# Side chains at the interface of a minibinder and PhoB

The starting design is a 67-residue minibinder that lays two helices and a C-terminal loop against PhoB, the OmpR-family phosphate regulon response regulator from Chitinophaga.

Starting binder: SNLSEEERQAIFAAAYERARRARIRLEDLERRGASEEEKQAVLDEMLRIADEAFDALGGDVLFNPPD

Target: MEKTILIIERNTETVFFYRKLLPEHGYAIEHVSSDSQLLKYDFHIPDLFIINSRFLTLNECEICQHLKNGPLTKDVPVIIISGTRNMDVMAKQCGATALVEKPFTSANLLAVIKRCLGETGGQL

Computed backbone of the complex, before any changes:
Amino acid sequence: MEKTILIIERNTETVFFYRKLLPEHGYAIEHVSSDSQLLKYDFHIPDLFIINSRFLTLNECEICQHLKNGPLTKDVPVIIISGTRNMDVMAKQCGATALVEKPFTSANLLAVIKRCLGETGGQL
Amino acid sequence: SNLSEEERQAIFAAAYERARRARIRLEDLERRGASEEEKQAVLDEMLRIADEAFDALGGDVLFNPPD
Repeated sequence: MEKTILIIERNTETVFFYRKLLPEHGYAIEHVSSDSQLLKYDFHIPDLFIINSRFLTLNECEICQHLKNGPLTKDVPVIIISGTRNMDVMAKQCGATALVEKPFTSANLLAVIKRCLGETGGQL
Repeated sequence: SNLSEEERQAIFAAAYERARRARIRLEDLERRGASEEEKQAVLDEMLRIADEAFDALGGDVLFNPPD
């Protein structure tokens, strides 16, 4: 029953902050740091992807499009973490489920995760 | 917490820099063929850095990871 979130992030140090936050809220976490792993679908299929940074070879939109082209990954929700002001344009172009603009709070990210997973948020 | 957004960003940025330096040390240990014990000690340090930052921010972490 534990949902798994896969973090796509090239910088390992960033992932440790997610490794603190997400398990405290009942999520398992996995990590892909390599464009080779991503392109070969060399990971377990999660319940949700978070694209936290680009690779040198692929920007965030290209990563999202790759996931939407995979037969086992295309229906898995995708959150893009973005430092740009063009969030709704990026979401439409990429097929992302949601965008979260940097900087963001842990509460905001958790709320977006819950919505993407179809979990009742409890907010009125 | 009563911390401003600027103060929260500064706390996160400081913790991030500590974690980045630990990652660099881990990469150096890997290049030198260091023991699993030595590498695990640095991994444990990175987890402690994240724990300390989360505790300092009272669970209201303001994430600003670089691209």

The binder's first helix lies against target residues Glu13, Thr14 and Phe17, while its second helix extends the footprint over Phe16, Lys20 and Leu21 of the same target helix. The binder's loop runs along target residues Lys102 to Ser106, making backbone hydrogen bonds with them.

Every structure described here, like every gain, loss or tie, is a computed estimate rather than a measurement. Each mutant carries one substitution in the binder and is compared with the parent, the best design up to that point.

## The loop's end and the edges of the interface

P65F is predicted to improve binding. Binder Pro65, near the end of the loop, rests against target Thr14 and Lys102. Phenylalanine keeps the backbone hydrogen bond to Lys102 and reaches in among target Thr14, Phe17, Tyr18, Asn52 and Phe104. The ring probably fills a largely aromatic hollow that proline is too compact to occupy. This mutant becomes the parent.

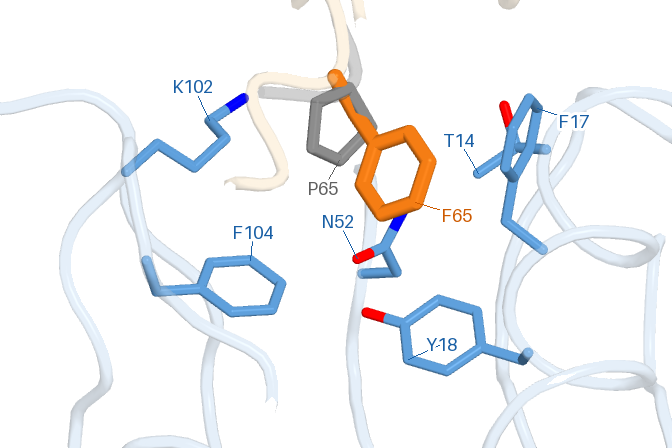
P65F, with the old side chain in gray, the new one in orange, and target Thr14, Phe17, Tyr18, Asn52, Lys102 and Phe104 in blue. Here and below, any dashes link polar atoms that lie close in one sampled model; the discussion ignores those that don't recur across predictions.

The L43Y change is neutral for predicted binding. From the second helix, leucine and tyrosine both lean on target Phe16. The larger side chain finds no additional partner, which may be why it offers no advantage, and the parent keeps Leu43.

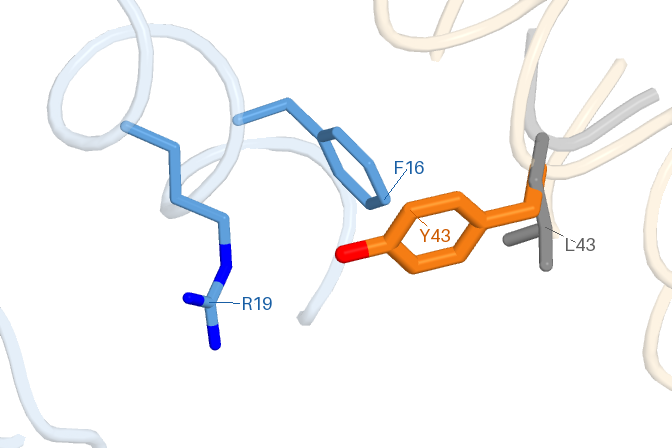
L43Y beside target Phe16 and Arg19.

Swapped into the parent, Q9L greatly boosts modelled binding. Gln9, early in the binder's first helix, only grazes target Pro103, whereas leucine settles against it. A proline ring offers a nonpolar surface, which likely suits a hydrocarbon side chain better than a polar amide. Q9L is carried forward alongside P65F.

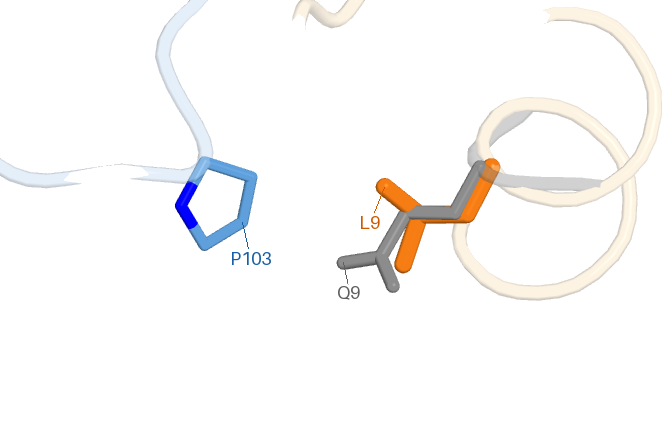
Q9L beside target Pro103.

## The aromatic face of the first helix

Y16F, compared with the parent, is predicted to reduce affinity. Binder Tyr16 lies against target Glu13, Thr14 and Phe17, and hydrogen bonds to Glu13 and Thr14. Phenylalanine preserves the packing but has no hydroxyl to make those bonds, which points to the polar tip as a contributor in its own right.

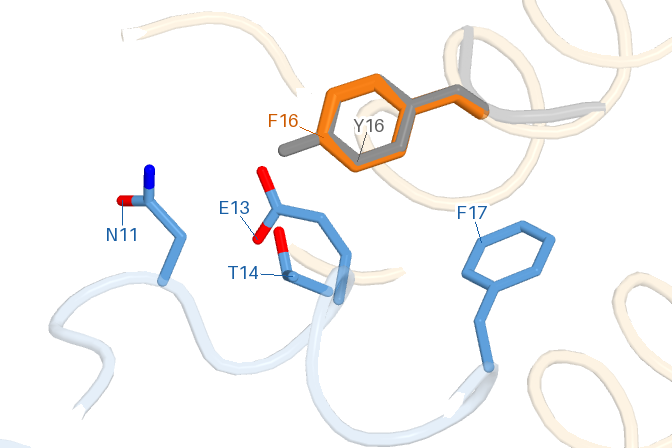
Y16F among target Asn11, Glu13, Thr14 and Phe17.

Y16D seems, by computation, to hurt binding. Aspartate loses the tyrosine's hydrogen bonds and only brushes target Phe17. Neighboring contacts shift too, with binder Arg20 leaving target Glu13 and binder Phe65 leaving target Phe104. Polarity alone is apparently insufficient here, and a short acidic side chain may also sit poorly near the target's glutamate.

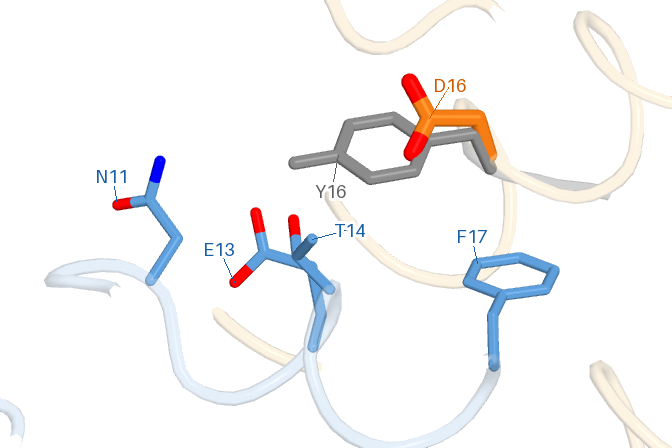
Y16D among target Asn11, Glu13, Thr14 and Phe17.

With F12V, the binder's predicted hold on the target loosens sharply. Binder Phe12, a helical turn before Tyr16, presses against target Phe17, while valine makes no lasting contact. Binder Leu9 also comes away from target Pro103, and binder Tyr16 loses its hydrogen bond to target Thr14. The ring may therefore help seat this whole face of the helix.

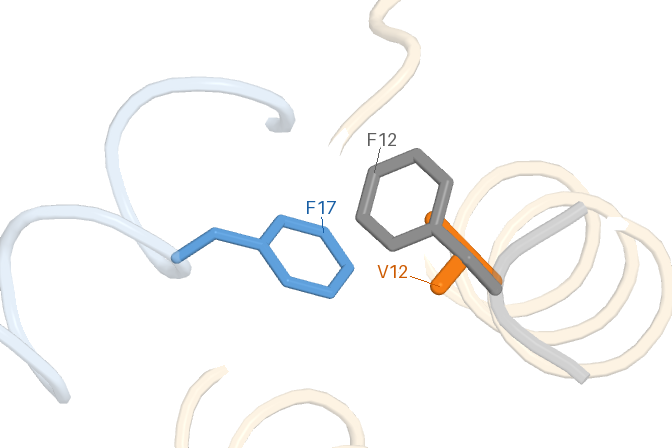
F12V next to target Phe17.

F12S greatly weakens computed binding. Serine likewise fails to engage target Phe17, and binder Tyr16 loses both its packing and its hydrogen bond with target Thr14. Since a nonpolar and a polar replacement both fare badly, the likeliest common cause is the loss of the large ring. The parent retains Phe12 and Tyr16.

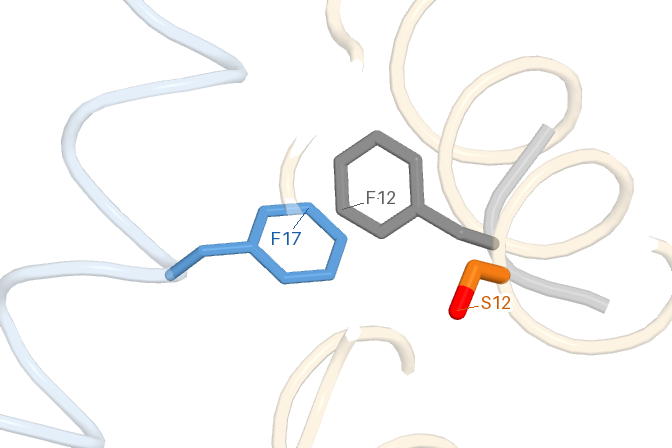
F12S next to target Phe17.

## Around the target's Pro103 and Ser106

The L9V change badly hurts predicted binding. Valine makes no steady contact with target Pro103, where leucine sits, and binder Phe63 loses its packing against target Thr105. Both side chains are hydrophobic, so the difference probably lies in reach and shape: valine is shorter and branches right beside the backbone.

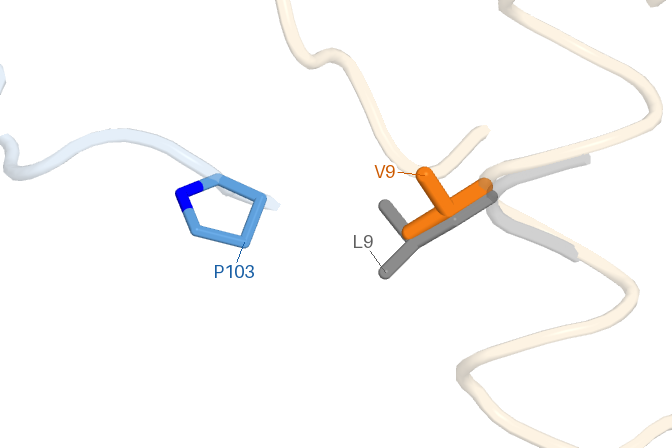
L9V beside target Pro103.

Placed in the parent, L62H impairs modelled binding. Leu62 in the binder's loop spans target Pro103, Phe104 and Thr105, but histidine touches only Thr105. The hydrogen bonds that the parent's Asp60 makes to the backbone of target Ser106 and Ala107 also disappear. A flat, more polar ring seems a poorer cover for this stretch than leucine.

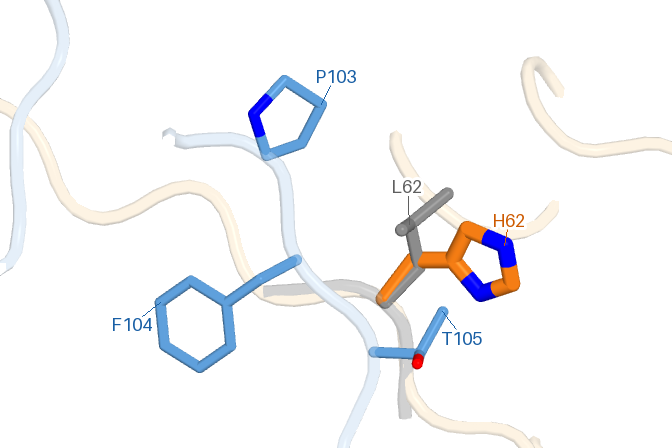
L62H along target Pro103, Phe104 and Thr105.

V61A, relative to the parent, is expected to lower affinity. This loop residue hydrogen bonds to target Ser106 through its backbone, and alanine does the same. The contacts do not explain the loss, so Val61 stays in the binder for reasons that remain unclear.

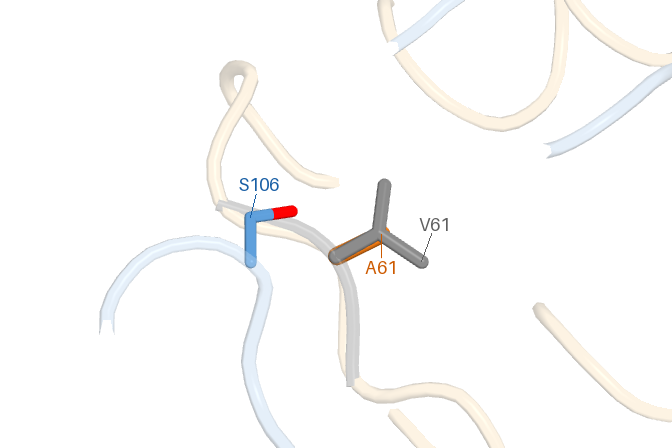
V61A beside target Ser106.

## The first helix and the start of the loop

R20P appears to hurt predicted binding severely. Binder Arg20 rests against target Glu13 in the parent, but the proline mutant cannot be placed on the target reliably, so there are no new contacts to interpret. Proline lacks the amide hydrogen that a helix uses for its backbone bonding, and distortion of the first helix is a plausible cause.

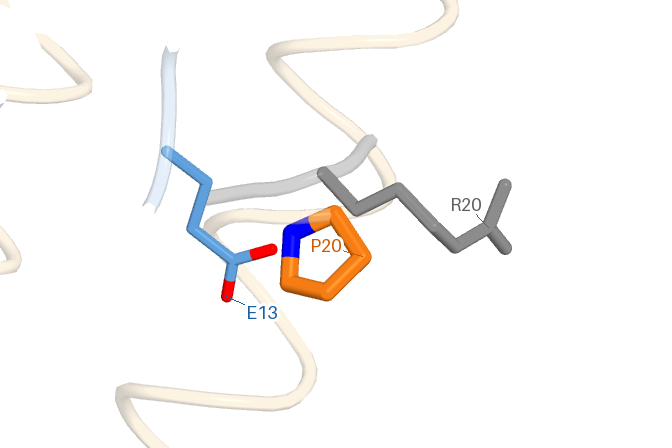
R20P with target Glu13.

With G59L, the binder's modelled grip slackens considerably. Gly59, where the binder's loop begins, hardly meets target Ser106. The leucine mutant gains a backbone hydrogen bond to target Ala107, but binder Asp60 loses its bonds to target Ser106 and Ala107, and binder Val61 loses part of its bonding to Ser106. Glycine allows backbone angles that other residues resist, and the loop may need that freedom to line up with the target.

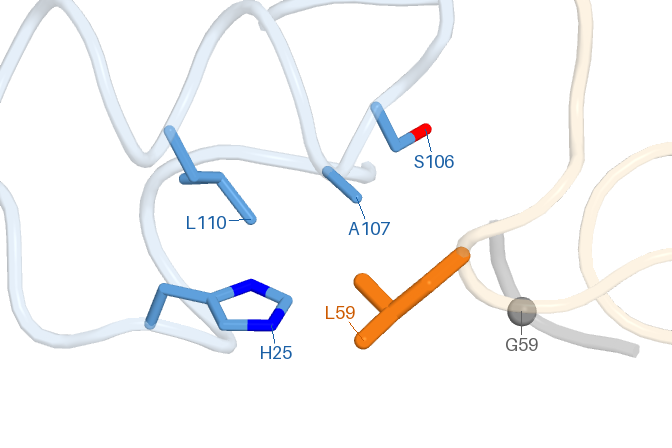
G59L, with the old binder laid onto the new pose, near target His25, Ser106, Ala107 and Leu110.

L9I weakens predicted binding. Isoleucine has the same atoms as leucine, yet it does not maintain the contact with target Pro103. Like valine, it branches next to the backbone, which suggests that shape matters here as well as size. Its extra carbon might explain why the loss is milder than with valine. The parent still carries only P65F and Q9L.

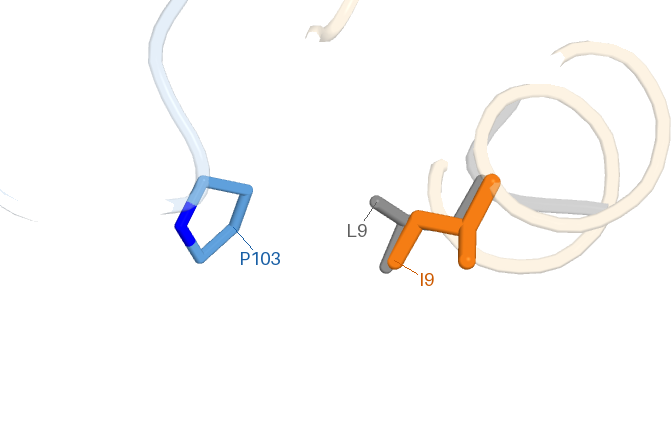
L9I beside target Pro103.

## The target's phenylalanine pair and the adjoining loop

The A50V change helps computed binding. In the parent, Ala50 on the second helix touches target Phe17 and Lys20, and valine keeps these partners while adding target Phe16. Some packing is lost elsewhere, from binder Ala15 and Ala19 against target Phe17 and from binder Asp51 against target Lys20. Better filling of the space beside the aromatic rings apparently outweighs this, and the mutant becomes the parent.

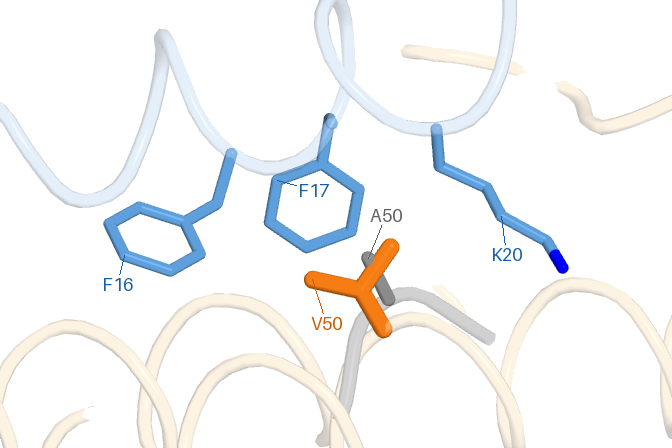
A50V among target Phe16, Phe17 and Lys20.

Introduced into this parent, A19M leaves predicted binding about the same. Ala19 on the binder's first helix only skims target Glu13 and Phe17, whereas methionine lies against both and against target Phe16. However, binder Tyr16 loses its hydrogen bond to target Glu13, and binder Leu43 comes off target Phe16. The gains and losses may cancel, and the substitution is not kept.

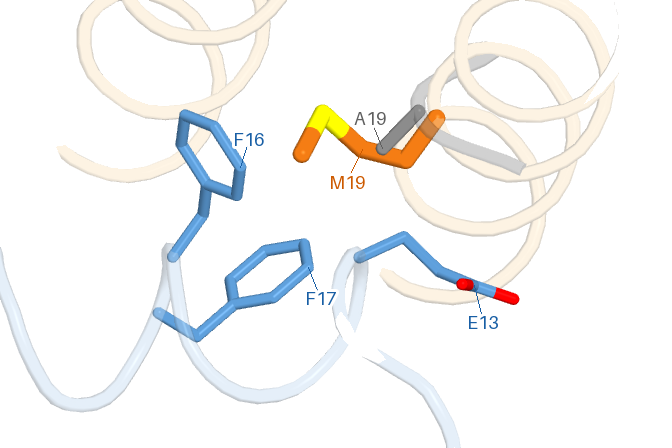
A19M among target Glu13, Phe16 and Phe17.

N64W, compared with the parent, is predicted to reduce affinity greatly. Asn64 in the binder's loop sits against target Pro103, and tryptophan keeps that contact while adding target Lys102. These contacts do not account for the drop, although such a bulky ring could be hard for the loop to accommodate.

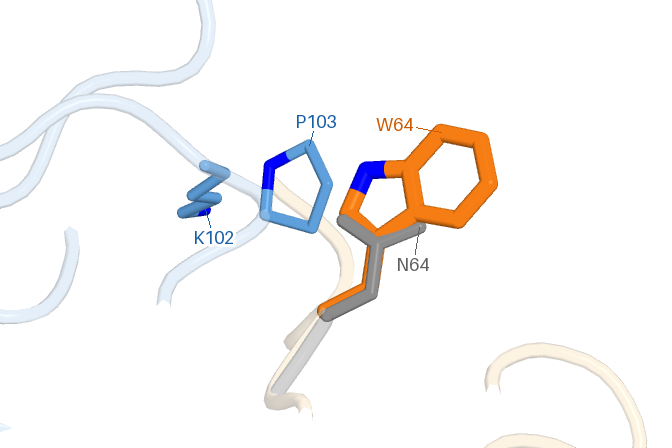
N64W beside target Lys102 and Pro103.

## The interface as a whole

The best design combines Q9L, A50V and P65F. It is predicted to bind far better than the starting design, and its interface is modelled with confidence.

Final binder: SNLSEEERLAIFAAAYERARRARIRLEDLERRGASEEEKQAVLDEMLRIVDEAFDALGGDVLFNFPD

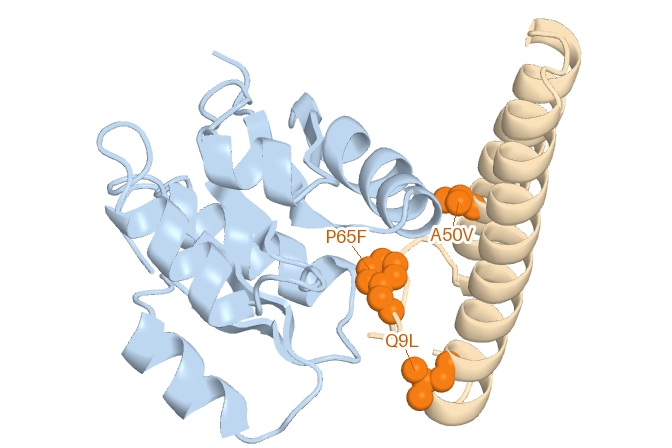
The final complex, with the target in pale blue, the binder in pale orange, and the side chains changed by Q9L, A50V and P65F as orange spheres.

The predictions favor a binder that surrounds target Phe17 and its neighbors with well-fitted nonpolar side chains: aromatic rings at binder positions 12 and 65, and a compact valine at 50. At binder position 16 they favor tyrosine, which combines ring packing with hydrogen bonds to target Glu13 and Thr14. Around target Pro103, they prefer leucine at binder positions 9 and 62. The binder's loop, whose backbone pairs with target Phe104 and Ser106, fares best with Gly59, Val61 and Asn64 left in place.

The same predictions argue against small side chains at binder position 12, removing the hydroxyl or ring at 16, branching next to the backbone at 9, histidine at 62, proline at 20, and bulky replacements at 59 or 64. Larger side chains at 19 and 43 are tolerated without benefit. On this target, an added contact is favored only some of the time, so each needs weighing against the packing and hydrogen bonds it may displace.